# A minibinder on the sheet of a DUF1428 protein

The surface covered by the binder was largely β-sheet, rich in phenylalanine and bordered by loops and short helical stretches. It belonged to a DUF1428 domain-containing protein from Tianweitania sediminis, and the sequence used may represent one domain of that protein.

Target: MIFGGFETVVAPQQASEPAGYVDGFVLPIETGELDRFRTLVQESAALWTELGALSMGEAVADDAPVGELTSFPRSVQLKEGETVGFAFLTYRSRAHRDEVAARMTADKRSEMMQNLPVDRKRMFFGGFRPIVQA

Starting minibinder, 77 residues: LSKRRYYVFTLSSGREVYVPKNQKSTENRKVVAIDFEEDPDTDYAYPLALVIKWAGKVHAFEGDPEDNPPVPKERLR

The two are predicted to dock like this:
């Protein structure tokens, strides 16, 4: 298991309903590019929401140390001059996520994602379904 | 004891995921945990659970096998 603390860079928009599906992303970010990263992810969040995502949030590690075991930095092979980001997108269901993803793929404005100062080879992601717990 | 110090989530497989309670969260700070399932037959592991503690609330999710891209095991050591 990896875990850490993350300071918000882009606050998610208010969602009126609970998430039925979540995409999570762990990404290496160049520390010297954080201001540019913030601007681009703010624009990205607006676009994801316009295309139908319930919410989009972005945060940067403030307490994710490299341990002897697995850690957030090790999970993305973090380099000097980099920090760890965590992003998430929420949807009503898997089907809703697939519809929004298709809309994003078809939208020319999705080209802004190519300019993010992140190494896509080292990032990882997954889709997740809610667990009902006490 | 574990329920005093940890949130415990039971996955559909019956596997339990333990997340420490002692980490503070606010509206501007999240605690994020990701657990993995190692594939014994490959050099890969898969995201198994995502837990986000935010503004005093805990949100837990189980990895979707149909959208579960592999992660090299050496990154998790």
């Amino acid at each position: 298991m990896i875990f850490g603390g993350f300071e918000t860079v882009v606050a998610p928009q208010q969602a009126s309903e609970p998430a039925g599906y979540v995409d999570g992303f762990v990404l290496p970010i160049e520390t010297g590019e954080l201001d540019r990263f913030r601007t681009l992810v703010q624009e990205s969040a607006a676009l994801w929401t316009e295309l139908g995502a319930l919410s989009m949030g972005e945060a940067v590690a403030d307490d994710a140390p490299v341990g002897e075991l697995t850690s957030f930095p090790r999970s993305v092979q973090l380099k000097e001059g980099e920090t760890v980001g965590f992003a998430f997108l929420t949807y009503r269901s898997r089907a809703h996520r697939d519809e929004v993803a298709a809309r994003m793929t078809a939208d020319k404005r999705s080209e802004m994602m190519q300019n993010l100062p992140v190494d896509r080879k080292r990032m990882f992601f997954g889709g997740f379904r809610p667990i009902v717990q006490a | 004891l574990s329920k005093r110090r940890y949130y415990v989530f039971t996955l559909s497989s019956g596997r339990e995921v333990y997340v420490p309670k002692n980490q503070k969260s606010t509206e501007n700070r999240k605690v994020v945990a990701i657990d993995f399932e190692e594939d014994p037959d490959t050099d890969y592991a898969y995201p198994l659970a995502l837990v986000i503690k935010w503004a005093g609330k805990v949100h837990a999710f189980e990895g979707d096998p149909e959208d579960n891209p592999p992660v090299p095991k050496e990154r998790l050591r």

Structures and binding outcomes alike were computed, and nothing was measured.

In the starting model, binder residues 28 to 34 ran alongside the target's N-terminal strand, making backbone hydrogen bonds to T8, F6, G4 and I2. Binder A60 and E62 paired with target I131 and R129 at the other side of the site. Each candidate carried one mutation and was compared with the working design, the best found up to that point.

## The rim around target I131

The first candidate changed E to K at position 62, and predicted binding went down. Either residue, in the binder's fifth strand, made a backbone hydrogen bond to target R129 and packed against I131, while binder D67 gained a contact with target R94. The contacts did not explain the decline, though a positive charge may have been less welcome beside an arginine. The starting sequence remained the working design.

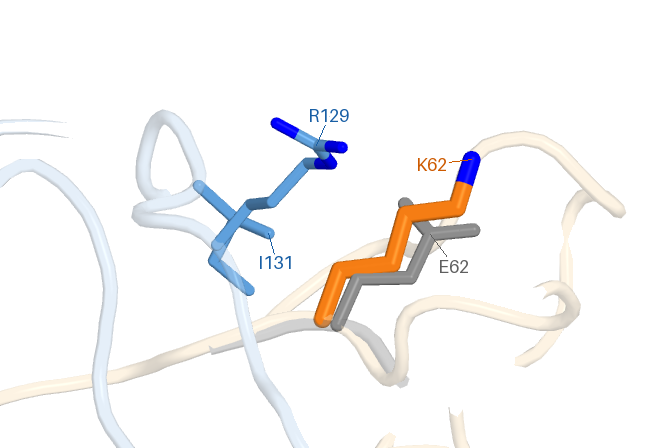
E to K at position 62 near target R129 and I131, with the old side chain gray, the new one orange and target residues blue. Dashes in these pictures mark polar contacts in a single prediction; the discussion ignores those that don't recur across predictions.

Changing L to K at position 11 loosened the binder's modelled hold. The leucine, in the first strand, had only grazed target I131, and the lysine found no lasting partner. Binder D67 gained a hydrogen bond to target Y21, but a charge probably suited this nonpolar spot, or the binder's own fold, less well. Leucine stayed.

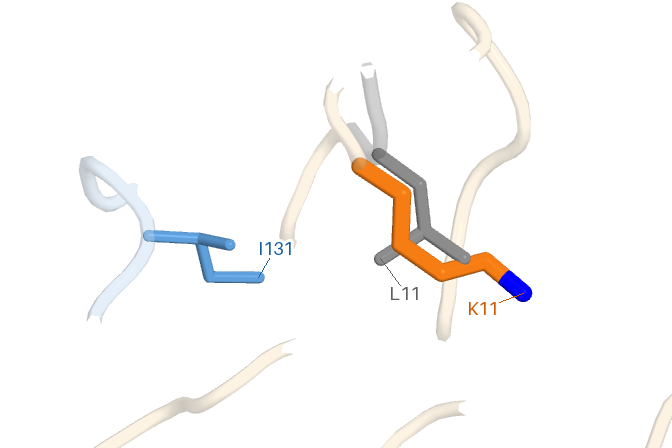
L to K at position 11, shown with target I131.

## Along the target's N-terminal strand

With E to P at position 27, the complex was predicted to bind about as tightly as the working design. Both residues merely brushed target T8 from a binder loop, so removing the charge and stiffening the backbone disturbed little nearby. Farther off, binder E62 lost its packing on target I131, and the bond from binder D67 to target Y21 reappeared. The mutation was not kept.

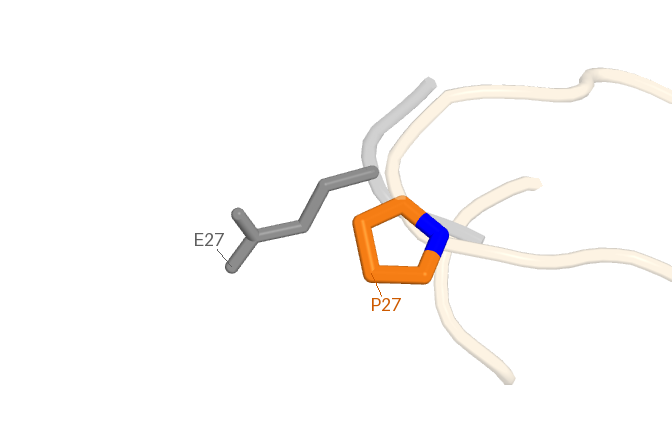
E to P at position 27, with no target residue close enough to draw.

For Q to E at position 23, computed binding moved in neither direction, and glutamine was retained. The two similarly shaped loop residues both lay against target F3, a contact that apparently tolerated the added charge. Binder D67 and R75 gained hydrogen bonds to target Y21 and Q77, respectively, while binder L76 lost its bond to target T70.

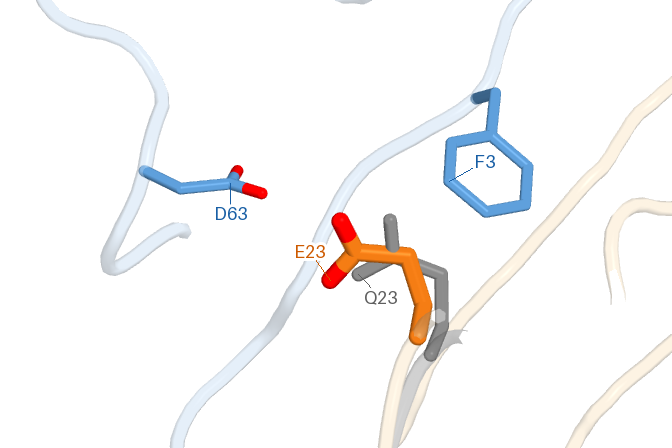
Q to E at position 23, shown with target F3 and D63.

A to S at position 33 left the predicted grip neither tighter nor looser. Serine packed on target M1 from the binder's third strand, as alanine had, and its hydroxyl found no hydrogen-bonding partner on the target. The working design was unchanged.

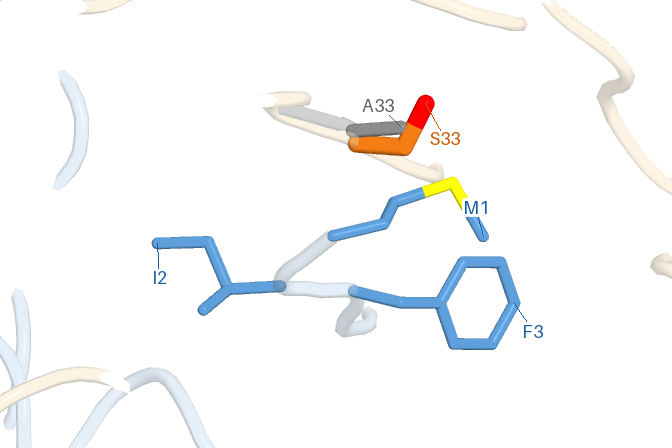
A to S at position 33, beside target M1, I2 and F3.

The candidate with V to T at position 32 was expected to bind about as well as the working design. Threonine preserved the backbone bond to target G4 and the packing against F6, F72 and F86. Its branched shape closely resembles valine's, which probably let it fill the same space despite its hydroxyl. Valine was kept.

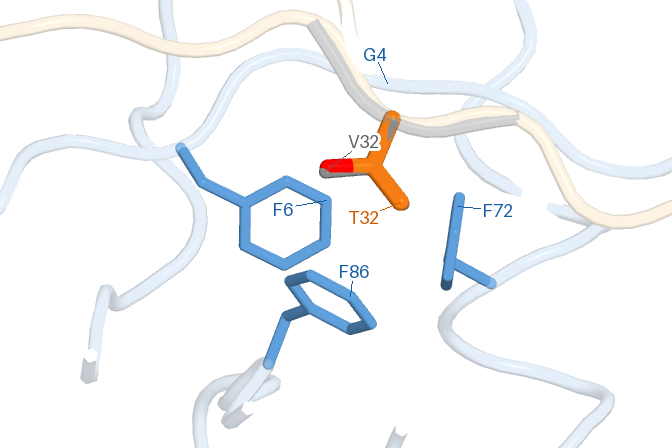
V to T at position 32, among target G4, F6, F72 and F86.

## The fourth strand and the paired edge

Mutating A to L at position 49 brought no clear shift in predicted binding and was not adopted. Alanine, in the fourth strand, had skimmed target F128, and leucine reached I131 too, but both touches were light. Elsewhere, gains such as binder I52 packing on target F88 came with losses such as binder A33 leaving target M1.

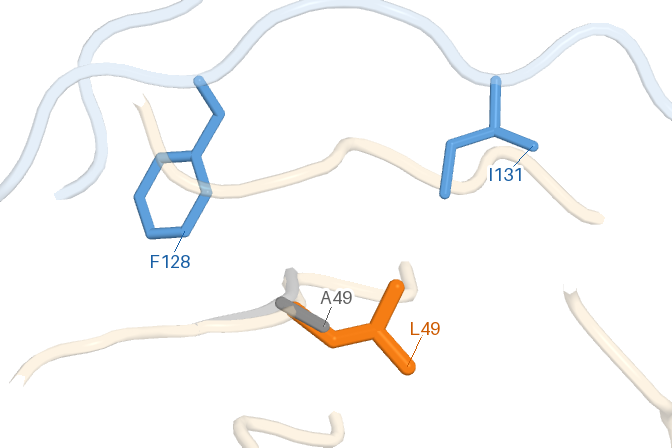
A to L at position 49, shown with target F128 and I131.

After I to V at position 34, the modelled hold was much the same. The shorter side chain no longer reached target F124 but still packed on I2 and F72, and the backbone bond to I2 survived. Binder F36 and V71 also covered F124, which may have made the loss affordable. Isoleucine remained.

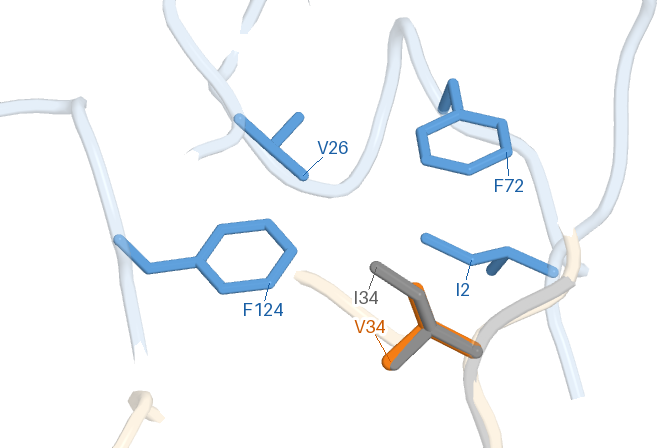
I to V at position 34, with target I2, V26, F72 and F124.

The complex carrying N to V at position 28 was computed to be about as tight as that of the working design. This loop residue hydrogen-bonded to target T8 through its backbone, which valine could do just as asparagine had. The side-chain amide therefore seemed dispensable, but the mutation offered no reason to keep it.

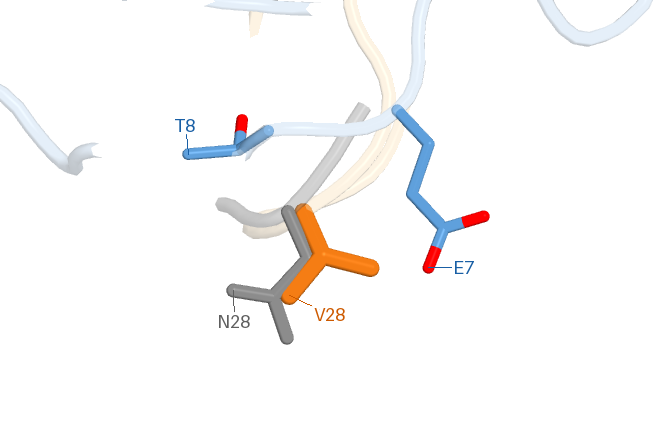
N to V at position 28, next to target E7 and T8.

V to I at position 31 sent predicted binding neither up nor down. Valine had glanced off target G4, and isoleucine added an equally faint touch on G5. Glycines have no side chain to pack against, which may explain why the extra carbon achieved little. The working design stood.

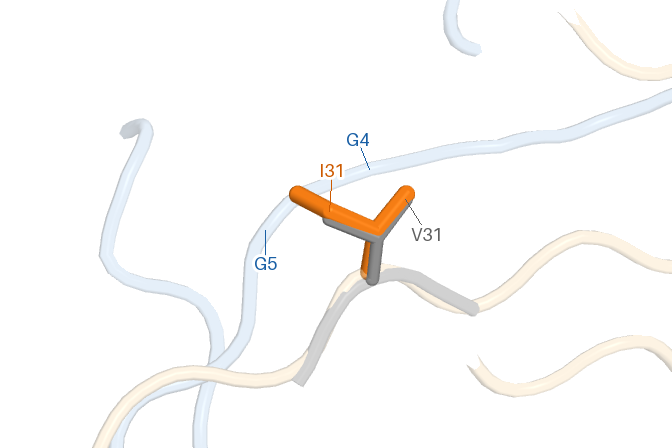
V to I at position 31, alongside target G4 and G5.

A to V at position 33 had no appreciable effect on the expected hold and was set aside. Valine kept alanine's contact with target M1 and extended to F3. Taken with the serine result, this suggested a position that accepted small side chains, polar or not, without rewarding a little more packing.

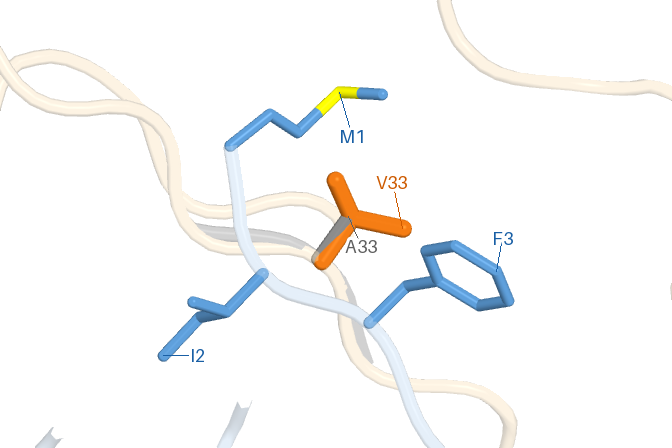
A to V at position 33, beside target M1, I2 and F3.

The candidate with R to V at position 29 roughly matched the working design in predicted affinity. Arginine had packed on target G5 and D62 and formed salt bridges with D62 and D63, whereas valine only grazed G5, F6, E7 and D62. Ion pairs at an edge compete with water and often contribute little, a plausible reading here. Arginine nevertheless stayed.

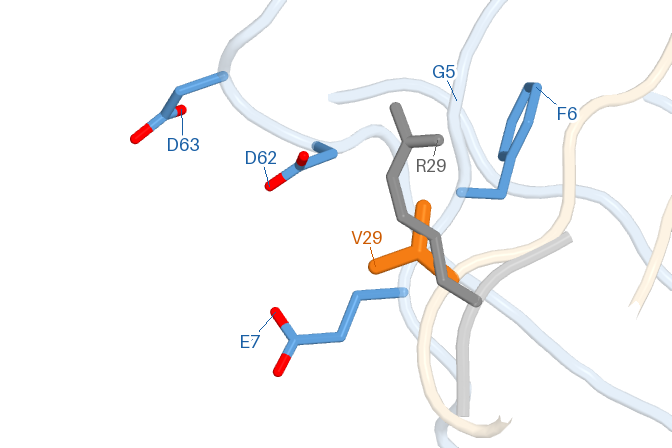
R to V at position 29, with target G5, F6, E7, D62 and D63.

## The fifth strand and the loop beyond it

H to F at position 59 raised predicted binding, and this candidate became the working design. Neither residue made a persistent contact with the target. Binder R75 gained a hydrogen bond to target Q77 and binder L76 lost one to target T70, but the same exchange had accompanied neutral mutations, so the contacts did not explain the gain. Phenylalanine may have steadied the binder's fifth strand, whose next residues met the target directly.

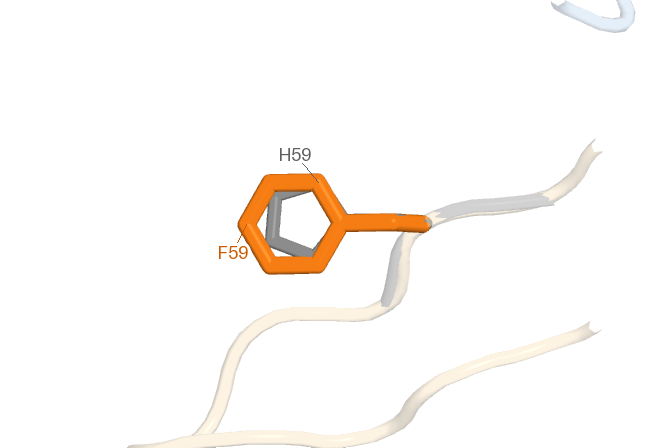
H to F at position 59, with no target residue near enough to draw.

On this new background, E to Y at position 66 neither strengthened nor weakened the modelled hold. The loop glutamate had formed a salt bridge with target R94, which tyrosine only brushed. Binder D64 also paired with R94, perhaps making the glutamate redundant. The mutation was not carried forward.

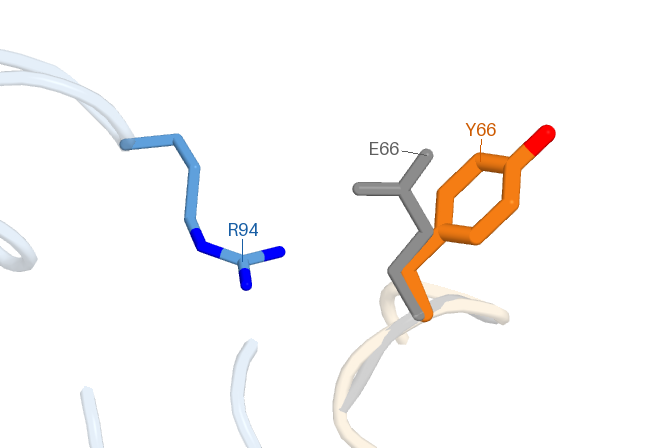
E to Y at position 66, shown with target R94.

## The face of the sheet and its borders

With L to D at position 50, the binder was predicted to bind far less tightly than the working design. Leucine had projected from the fourth strand onto target F86 and F128. The aspartate candidate could not be placed reliably on the target, so its contacts were unknown. A likely cause was the cost of stripping water from a charged group at this hydrophobic site. Leucine was retained.

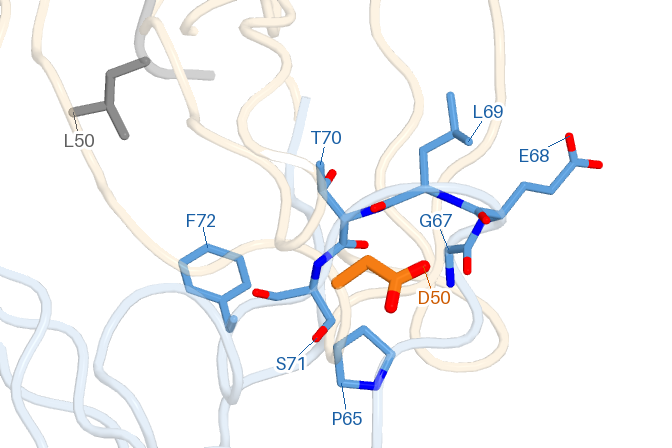
L to D at position 50, with the candidate laid onto the earlier design's pose and target P65, G67, E68, L69, T70, S71 and F72 drawn.

For P to Q at position 69, computed binding showed no real movement, and proline stayed. Proline had rested on target F125 from a binder loop. Glutamine packed on both F124 and F125 and, having the backbone NH that proline lacks, could hydrogen-bond to the F125 backbone. Binder I34 meanwhile lost contact with F124, possibly offsetting the additions.

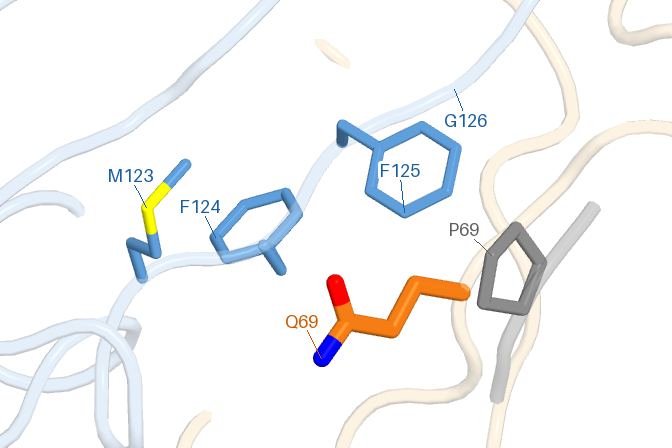
P to Q at position 69, along target M123, F124, F125 and G126.

L to K at position 50 greatly loosened the predicted hold and was discarded. Lysine still lay against target F86 and F128, as leucine had, although binder R75 lost its hydrogen bond to target Q77. Since both aspartate and lysine fared so poorly, the site appeared to resist charge of either sign, even on a side chain that could reach the rings.

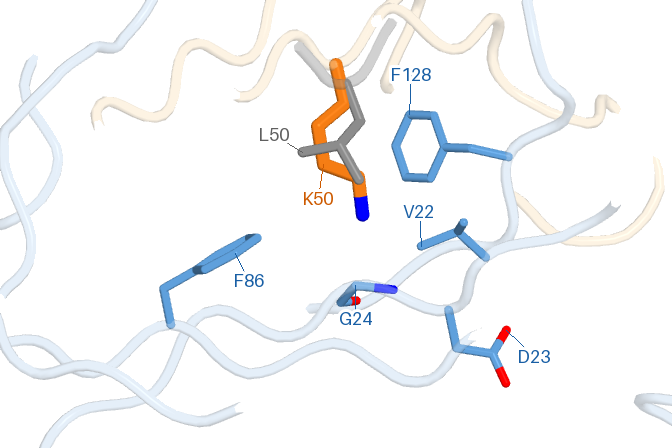
L to K at position 50, with target V22, D23, G24, F86 and F128.

The candidate with K to L at position 30 was predicted to bind more tightly than the working design, and replaced it. Lysine, in the third strand, had hydrogen-bonded to target T8 and packed on F88. Leucine gave up that bond but kept the backbone pairing with target F6 and nestled against T8, P12, A59, F86 and F88. Binder I52 also came to pack on target F88. The gain probably came from filling a mostly nonpolar hollow with an uncharged side chain.

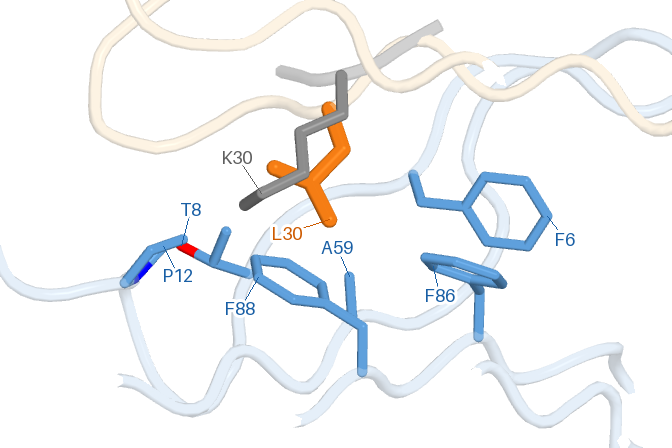
K to L at position 30, among target F6, T8, P12, A59, F86 and F88.

## The interface as a whole

The best design combined H to F at position 59 with K to L at position 30. Its predicted binding was far better than that of the starting sequence, and its interface was modelled with confidence.

Final sequence: LSKRRYYVFTLSSGREVYVPKNQKSTENRLVVAIDFEEDPDTDYAYPLALVIKWAGKVFAFEGDPEDNPPVPKERLR

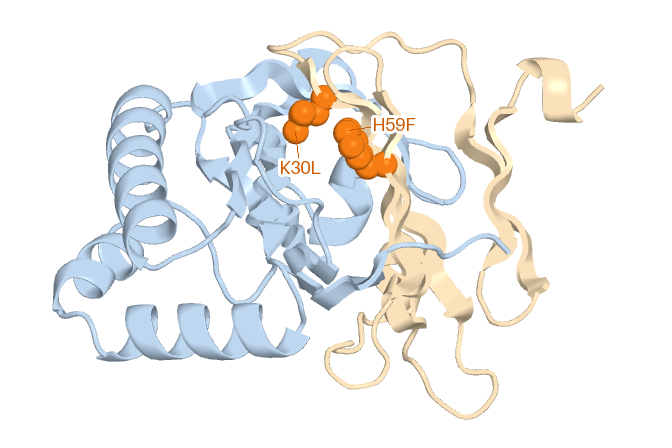
The whole final complex, with the target pale blue, the binder pale orange and the side chains that differ from the start as orange spheres.

The predictions favored a hydrophobic center held between paired strands. Binder L30, V32 and I34 bonded to the target's N-terminal strand through their backbones, while their side chains joined binder L50 and I52 in covering target F6, F72, F86, F88 and F124. Leucine was preferred to lysine at position 30 and strongly preferred to either charge at position 50. Similar branched shapes were tolerated at positions 32 and 34. Binder F36, F61 and D64 also made extensive or specific contacts, but were never varied.

Around that center, the models favored phenylalanine over histidine at binder position 59, despite the lack of direct contact, and disfavored lysine at positions 11 and 62. The salt bridges from positions 29 and 66 could each be given up, and modest extra bulk at 31, 33 or 49 brought no predicted benefit. Above all, the predictions favored keeping the strand pairing, fitting nonpolar side chains against the target's phenylalanines, and avoiding charge on that face.